A minibinder for a bacterial glutathione transferase

A site that mixes exposed hydrophobic side chains with polar loops and lysines poses a problem of fit: a partner must cover the oily surface without stranding polar groups away from water. The glutathione transferase from Pseudomonadota considered here presented such a site to a helical minibinder of 92 residues.

Target sequence: MIIYGARVSPFVRKVIVFAAEKELAVEVKPGGFGQGGEIFAQASPFGKIPAFQDGDFLISDSSAIITYMDAVQPEPNLIPLEPKARARTIWYEEFGDTIVQAAGAAIFFNRVVAPLMGMPQDLAAAEKAEAEALPRVLDYIEKTLPDSGFLVEDRFTLADIAVVCPLMNVGYCDTVQIADRWPKVGQWMERMRARPSFAAALEIEIPQIEKMKDKLK

Starting binder: KESKKEQFLRRLAEFLSQFSGNSDDVDNFDIILSDDPDTFVKMLLSVVKSNPDAFLEVFFALIDLTDDDDDDDDVIDEILEFFRSMVKRVLQ

Folding the sequences together gives this model.
């Protein structure tokens, strides 16, 4: 199994972590932005990352890839079978991929990417997201997170993977101290980071990000 | 022979062509970059403004140039300096 994309992408990380939790052996290769050749172009006809290959099977979209991996390796169960919990898990995946990602994107772009690439920083947009959009998302998670410390079924599921991934990119910024205002979210994120699946992914990505951040004056 | 910096800039031109609706403009963007770099950078900044998530893919591709080879680190520095100097000039 081959995942095509950049490890720092929260969507690529979601797939890498899901595969690791399923004990699926995967290789990660560059893809997107003119990389990955004809195989990537066939797997991802619109150029999106991640893309995926398993033998002659080619597909893109992180949720589609995860759906395939879950069917190939049903155990451990990460997408609940009970209808309400299953729907709630997919709702959280969409929440992570859209609402949480959008809340963090203005911060990550303007505080990390723009200064590195010499692009215009919209600090007002970053500050507004830090004051409004991100707190709204974190308030919801803090209120909704059960005492078990998992979002769905009192156990680790795709919901936890999908929601924490975009928040990890916010964590590469020198920004909001989540644990100070959102102690349940902070503890939950630390538990996710401590899982072998996340720890292995972060062992690779953190040096890549830090090398780039060291290029700021 | 084409440098890693030139390869990255050609991929960037191909990326930007998706927003112009013509994927054959890659060779035209190479010519535009040499003859009218300010227009190329203004197009880039327009894409950043309208599609910031798409521009994150450019940043992720730049990170993928990192490996154990010190020559790749120098290429990253050259690309970053290119962006900084060109964007600064256009935004004056």
């Amino acid at each position: 199994m081959i995942i095509y994309g950049a490890r720092v992408s929260p969507f690529v990380r979601k797939v890498i972590v899901f595969a690791a939790e399923k004990e699926l052996a995967v290789e990660v290769k560059p893809g997107g932005f003119g990389q990955g050749g004809e195989i990537f172009a066939q797997a991802s006809p619109f150029g999106k990352i991640p893309a995926f290959q398993d033998g002659d099977f080619l597909i893109s979209d992180s949720s589609a890839i995860i759906t395939y991996m879950d069917a190939v390796q049903p155990e451990p169960n990460l997408i609940p079978l009970e209808p309400k919990a299953r729907a709630r898990t997919i709702w959280y995946e969409e929440f992570g991929d859209t609402i949480v990602q959008a809340a963090g994107a203005a911060i990550f772009f303007n505080r990390v990417v723009a200064p590195l690439m010499g692009m215009p920083q919209d600090l007002a947009a970053a500050e507004k997201a830090e004051a409004e959009a991100l707190p709204r998302v974190l308030d919801y998670i803090e209120k909704t997170l059960p005492d078990s410390g998992f979002l769905v079924e009192d156990r680790f599921t795709l919901a936890d993977i999908a929601v924490v991934c975009p928040l990890m990119n916010v964590g590469y910024c020198d920004t909001v101290q989540i644990a100070d205002r959102w102690p349940k979210v902070g503890q939950w994120m630390e538990r996710m980071r401590a899982r072998p699946s996340f720890a292995a992914a972060l062992e690779i990505e953190i040096p890549q990000i830090e090398k780039m951040k060291d290029k700021l004056k | 022979k084409e440098s890693k910096k030139e390869q990255f800039l050609r991929r960037l031109a191909e990326f930007l062509s998706q927003f112009s609706g013509n994927s054959d403009d890659v060779d035209n963007f190479d010519i535009i970059l040499s003859d009218d770099p300010d227009t190329f950078v203004k197009m880039l900044l327009s894409v950043v403004k309208s599609n910031p998530d798409a521009f994150l893919e450019v940043f992720f591709a730049l990170i993928d140039l990192t490996d154990d080879d010190d020559d790749d680190d120098d290429v990253i520095d050259e690309i970053l300096e290119f962006f900084r100097s060109m964007v600064k000039r256009v935004l004056q």

Nothing was measured experimentally; every structure and outcome described here was a computational prediction.

The first design carried D64→V in binder helix 4, where the aspartate lay against target A6. Predicted binding was essentially unchanged, and the starting binder remained the current lead. Valine kept that contact and reached target P30, suggesting that neither the charge nor a little extra hydrocarbon mattered much here.

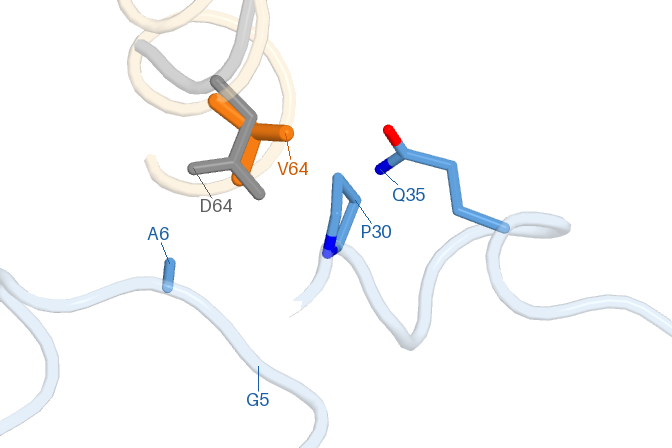
D64→V near target A6 and P30, with the old side chain in gray, the new one in orange and target residues in blue. Each close-up shows one of several predicted models, with close polar atoms joined by dashes; the discussion ignores those that don't recur across predictions.

P52→Q replaced a helix 4 proline that had no consistent contact with the target. The substitution was predicted to improve binding, and this design became the current lead. Glutamine rested against target F109, while binder F60 reached target I49. The longer side chain probably covered aromatic surface that proline could not, although restoring a backbone amide may also have helped the helix.

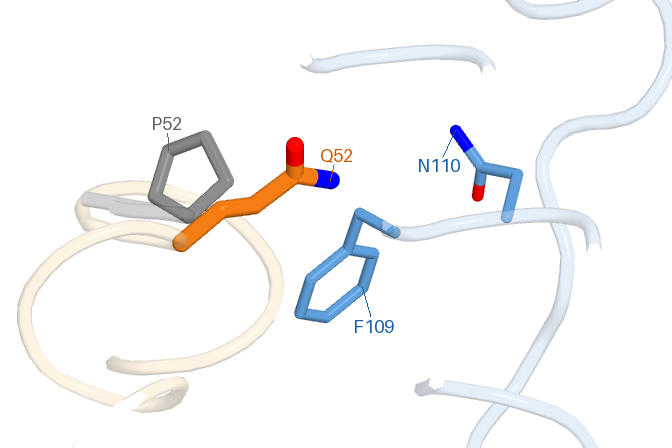
P52→Q beside target F109 and N110.

In the same helix, F60→D exchanged a ring that contacted target A6, V8, S9 and I49 for a carboxylate. Predicted binding was weaker, so phenylalanine stayed. Of those partners, aspartate retained only A6, and binder I63 also lost target V8. A short, charged group was probably a poor cover for this largely nonpolar patch.

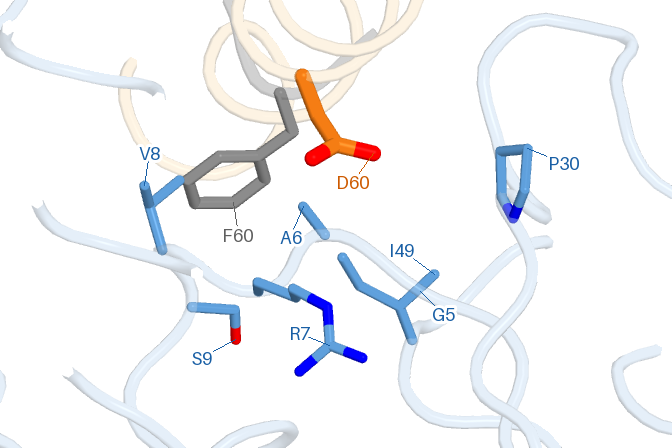
F60→D among target A6, V8, S9 and I49.

E57→D shortened a helix 4 side chain that only grazed target G32, F33 and G47. It made no appreciable difference to predicted binding and was not kept. Aspartate brushed target F33 and I49, so both acids appeared too loosely engaged at this stage for their length to matter.

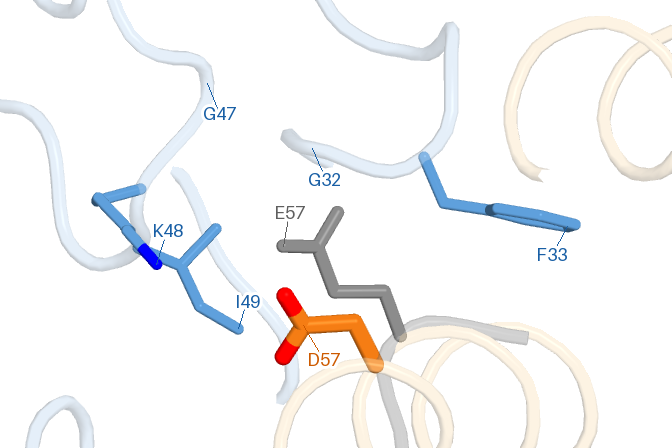
E57→D near target G32, F33, G47 and I49.

In the loop after helix 4, D67→E lengthened an aspartate that formed a hydrogen bond with target Q208. Predicted binding stayed about level, and the current lead stood. Glutamate gave up the bond and merely skimmed Q208. Water may compete well for a hydrogen bond at such a position, making its loss inexpensive.

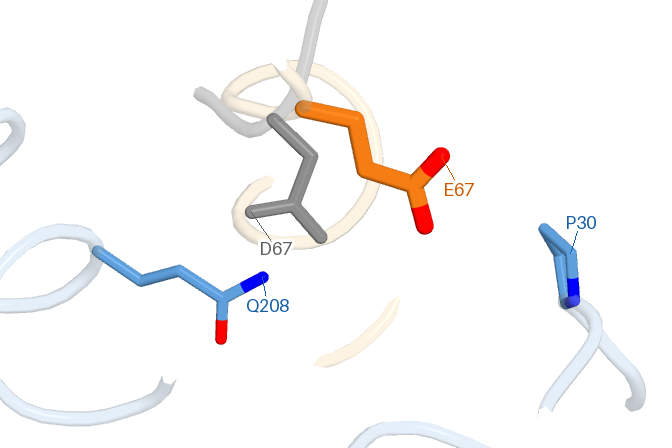
D67→E with target Q208 and P30.

F60→Y added a hydroxyl to the binder ring lying on target A6, V8, S9 and I49. This design was expected to bind about as well as the current lead and was set aside. Tyrosine lost I49 but held the other partners. Taken with the aspartate result, this suggested that the patch favored a broad, uncharged side chain and tolerated a polar tip.

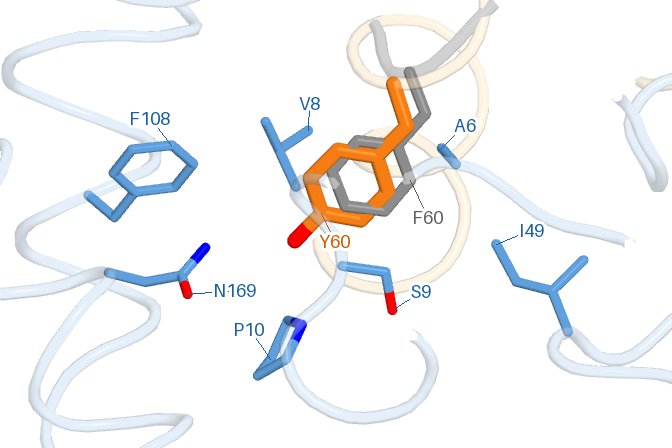
F60→Y among target A6, V8, S9, I49 and F108.

L56→T altered a helix 4 leucine in contact with target F108, F109 and V113. Predicted binding was stronger, and the substitution joined Q52 in the current lead. Threonine retained only F108 in this model, while binder D64 regained target A6 and binder F60 lost target I49. These contacts did not explain the gain, though a smaller residue may have let the helix settle more comfortably.

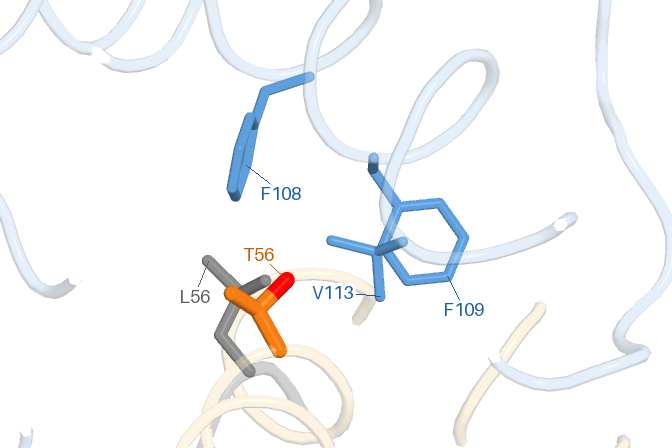
L56→T facing target F108, F109 and V113.

One helical turn along, F59→G removed a ring that lay against target V113, L116 and M117. The substitution was predicted to impair binding and was discarded. Glycine scarcely reached V113 and L116, and binder F55 lost target F109 and V113. Neighboring residues made new contacts but apparently could not replace the missing ring; glycine may also have loosened the helix.

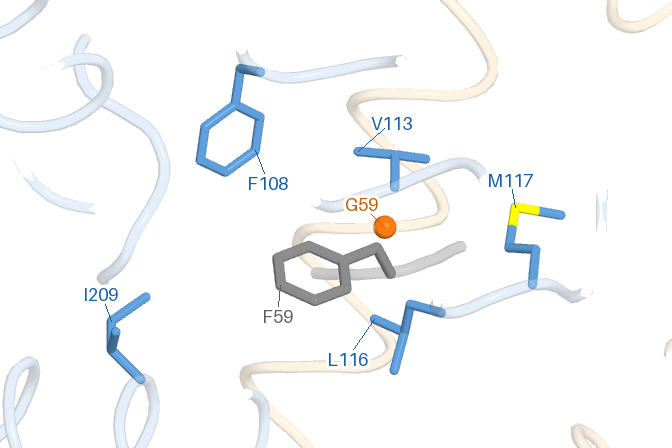
F59→G opposite target V113, L116 and M117.

A61→L enlarged a helix 4 alanine that touched target F33. Predicted binding was much the same, and alanine was retained. Leucine extended to target A6, G31 and G32 as well, but binder F8 and L12 lost target F33, and binder R11 lost target G34. The added bulk seemed to redistribute contact without a net benefit.

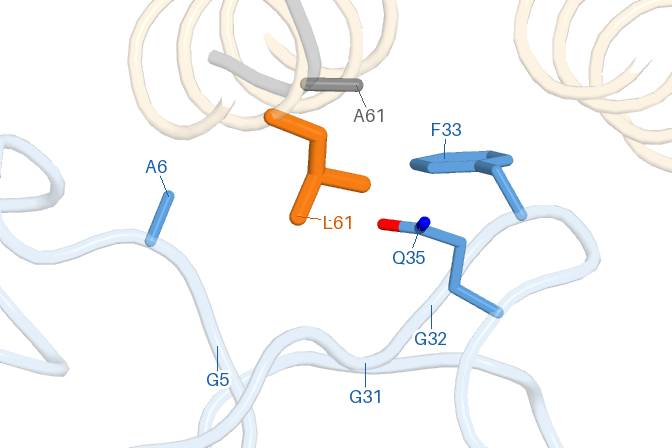
A61→L beside target A6, G31, G32 and F33.

In helix 1, R11→M replaced an arginine lying along target F33, G34 and Q35. The design was expected to be a much stronger binder and became the current lead. Methionine contacted F33 and Q35, binder E14 came onto target F33 and G34, and binder F8 moved from target F33 to M117. A flexible, neutral chain probably suited this uncharged loop because it offered arginine's packing without the cost of partly desolvating a charge. The accompanying rearrangement may also have contributed.

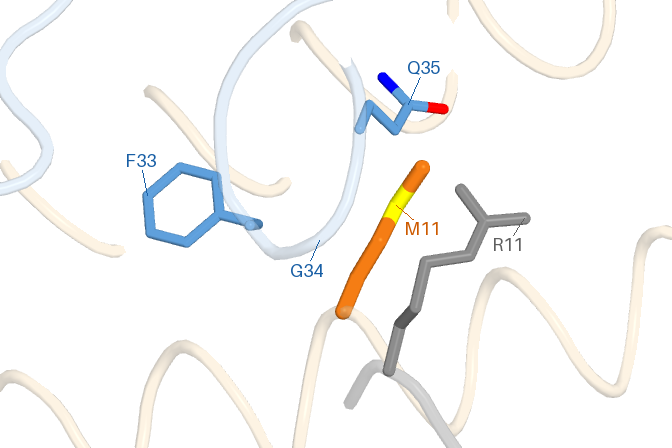
R11→M along target F33, G34 and Q35.

F55→I changed the helix 4 ring that spanned target V113, M117 and M119. Predicted binding was sharply reduced, and the substitution was dropped. Isoleucine touched target F109 and M117 but missed V113 and M119, and the recently gained contacts of binder F8 and E14 disappeared. Hydrophobicity alone was apparently insufficient: a shorter, branched side chain probably could not bridge the surface as the flat ring had.

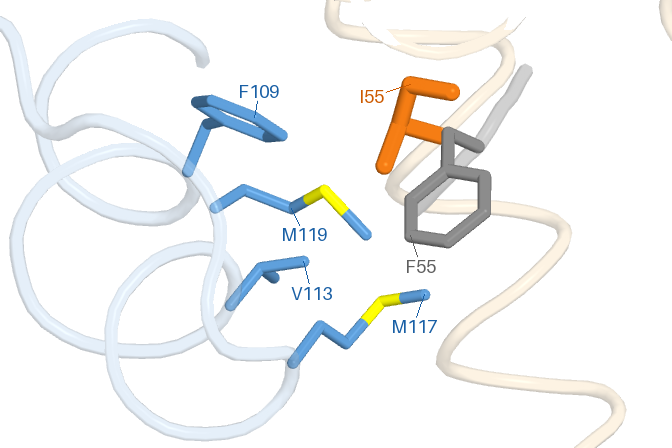
F55→I among target F109, V113, M117 and M119.

Back in helix 1, F15→P replaced a phenylalanine resting on target F33. Predicted binding was far weaker, leaving the current lead in place. Proline made no lasting target contact, and binder E14 lost target G34. Besides removing nonpolar cover, proline lacks the amide hydrogen used in helical bonding and may have distorted this segment.

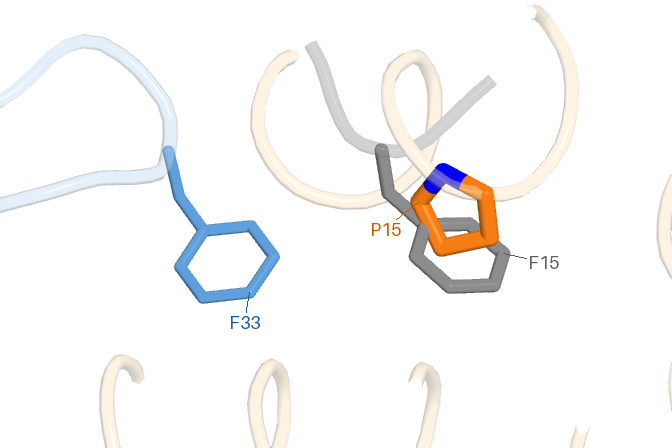
P15 in place of binder F15, beside target F33.

F15→L put an aliphatic side chain in place of the same ring on target F33. Predicted binding was practically unaffected, and phenylalanine was kept. Leucine preserved the F33 contact, although binder E57 lost a hydrogen bond it had by then formed with target S9. The proline penalty therefore probably reflected lost packing or helix geometry more than a need for aromaticity.

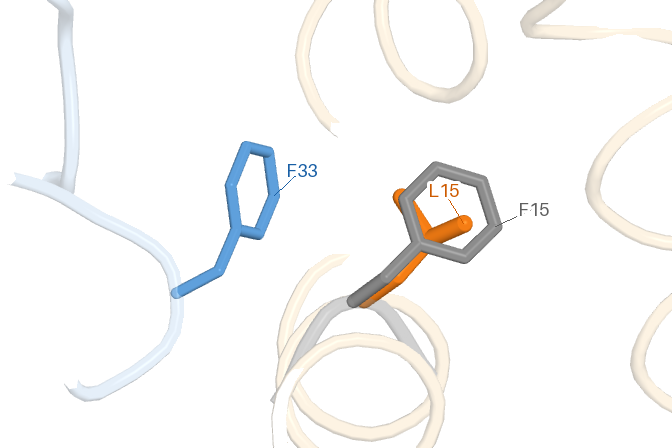
F15→L beside target F33.

In helix 5, I76→V trimmed a residue that met target M212 and K215. Predicted binding held steady, and the substitution was not carried forward. Valine reached both partners, which suggested that isoleucine's extra carbon was dispensable.

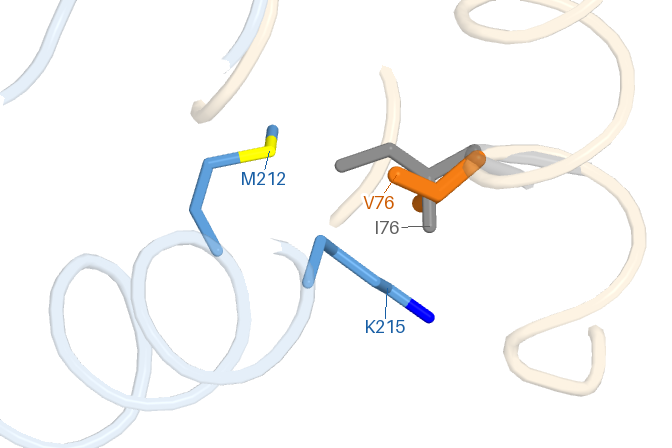
I76→V against target M212 and K215.

T66→A, at the end of helix 4, replaced a threonine in glancing contact with target M212. The design was predicted to bind comparably and did not displace the current lead. Alanine only brushed target K211, while binder I63 gained target V8 and binder D73 lost a salt bridge to target K215. Position 66 appeared to be peripheral.

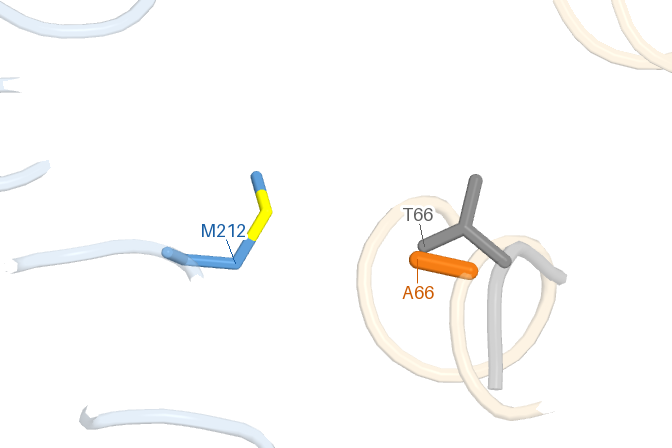
T66→A near target M212.

The best design overall carried R11→M/P52→Q/L56→T. Its predicted binding was far stronger than that of the starting binder, and its interface was modelled with confidence.

Final binder: KESKKEQFLRMLAEFLSQFSGNSDDVDNFDIILSDDPDTFVKMLLSVVKSNQDAFTEVFFALIDLTDDDDDDDDVIDEILEFFRSMVKRVLQ

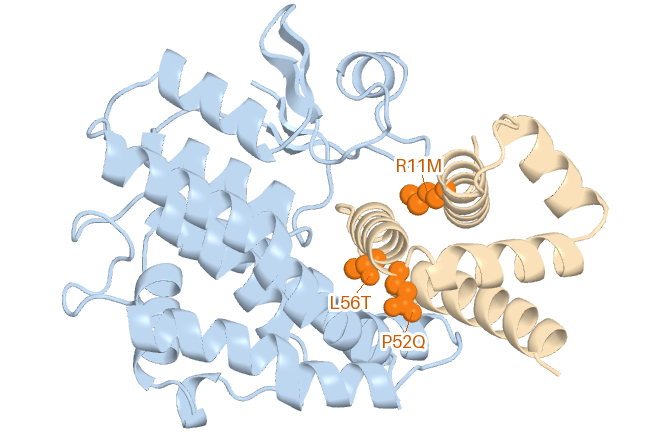
The final complex, with the target in pale blue, the binder in pale orange and the side chains that differ from the start as orange spheres.

Overall, the predictions favored a binder whose helix 4 presented large aromatic side chains: F55 and F59 against the target surface around V113 and M117, and phenylalanine or tyrosine at position 60 against target V8 and S9. Beside these, they preferred glutamine to proline at 52, facing target F109, and threonine to leucine at 56, facing target F108. Around target F33, they favored methionine over arginine at binder position 11 and a helix-compatible hydrophobe, phenylalanine or leucine, at 15.

At the edge, binder D71, D73 and D77 paired with target K211 and K215, although no substitution tested those acids directly. The substitutions tried at binder positions 57, 61, 64, 66, 67 and 76 made little predicted difference. The changes to avoid, according to the predictions, were replacing the rings at 55 or 59 with smaller residues, putting a short acid at 60, and introducing proline at 15.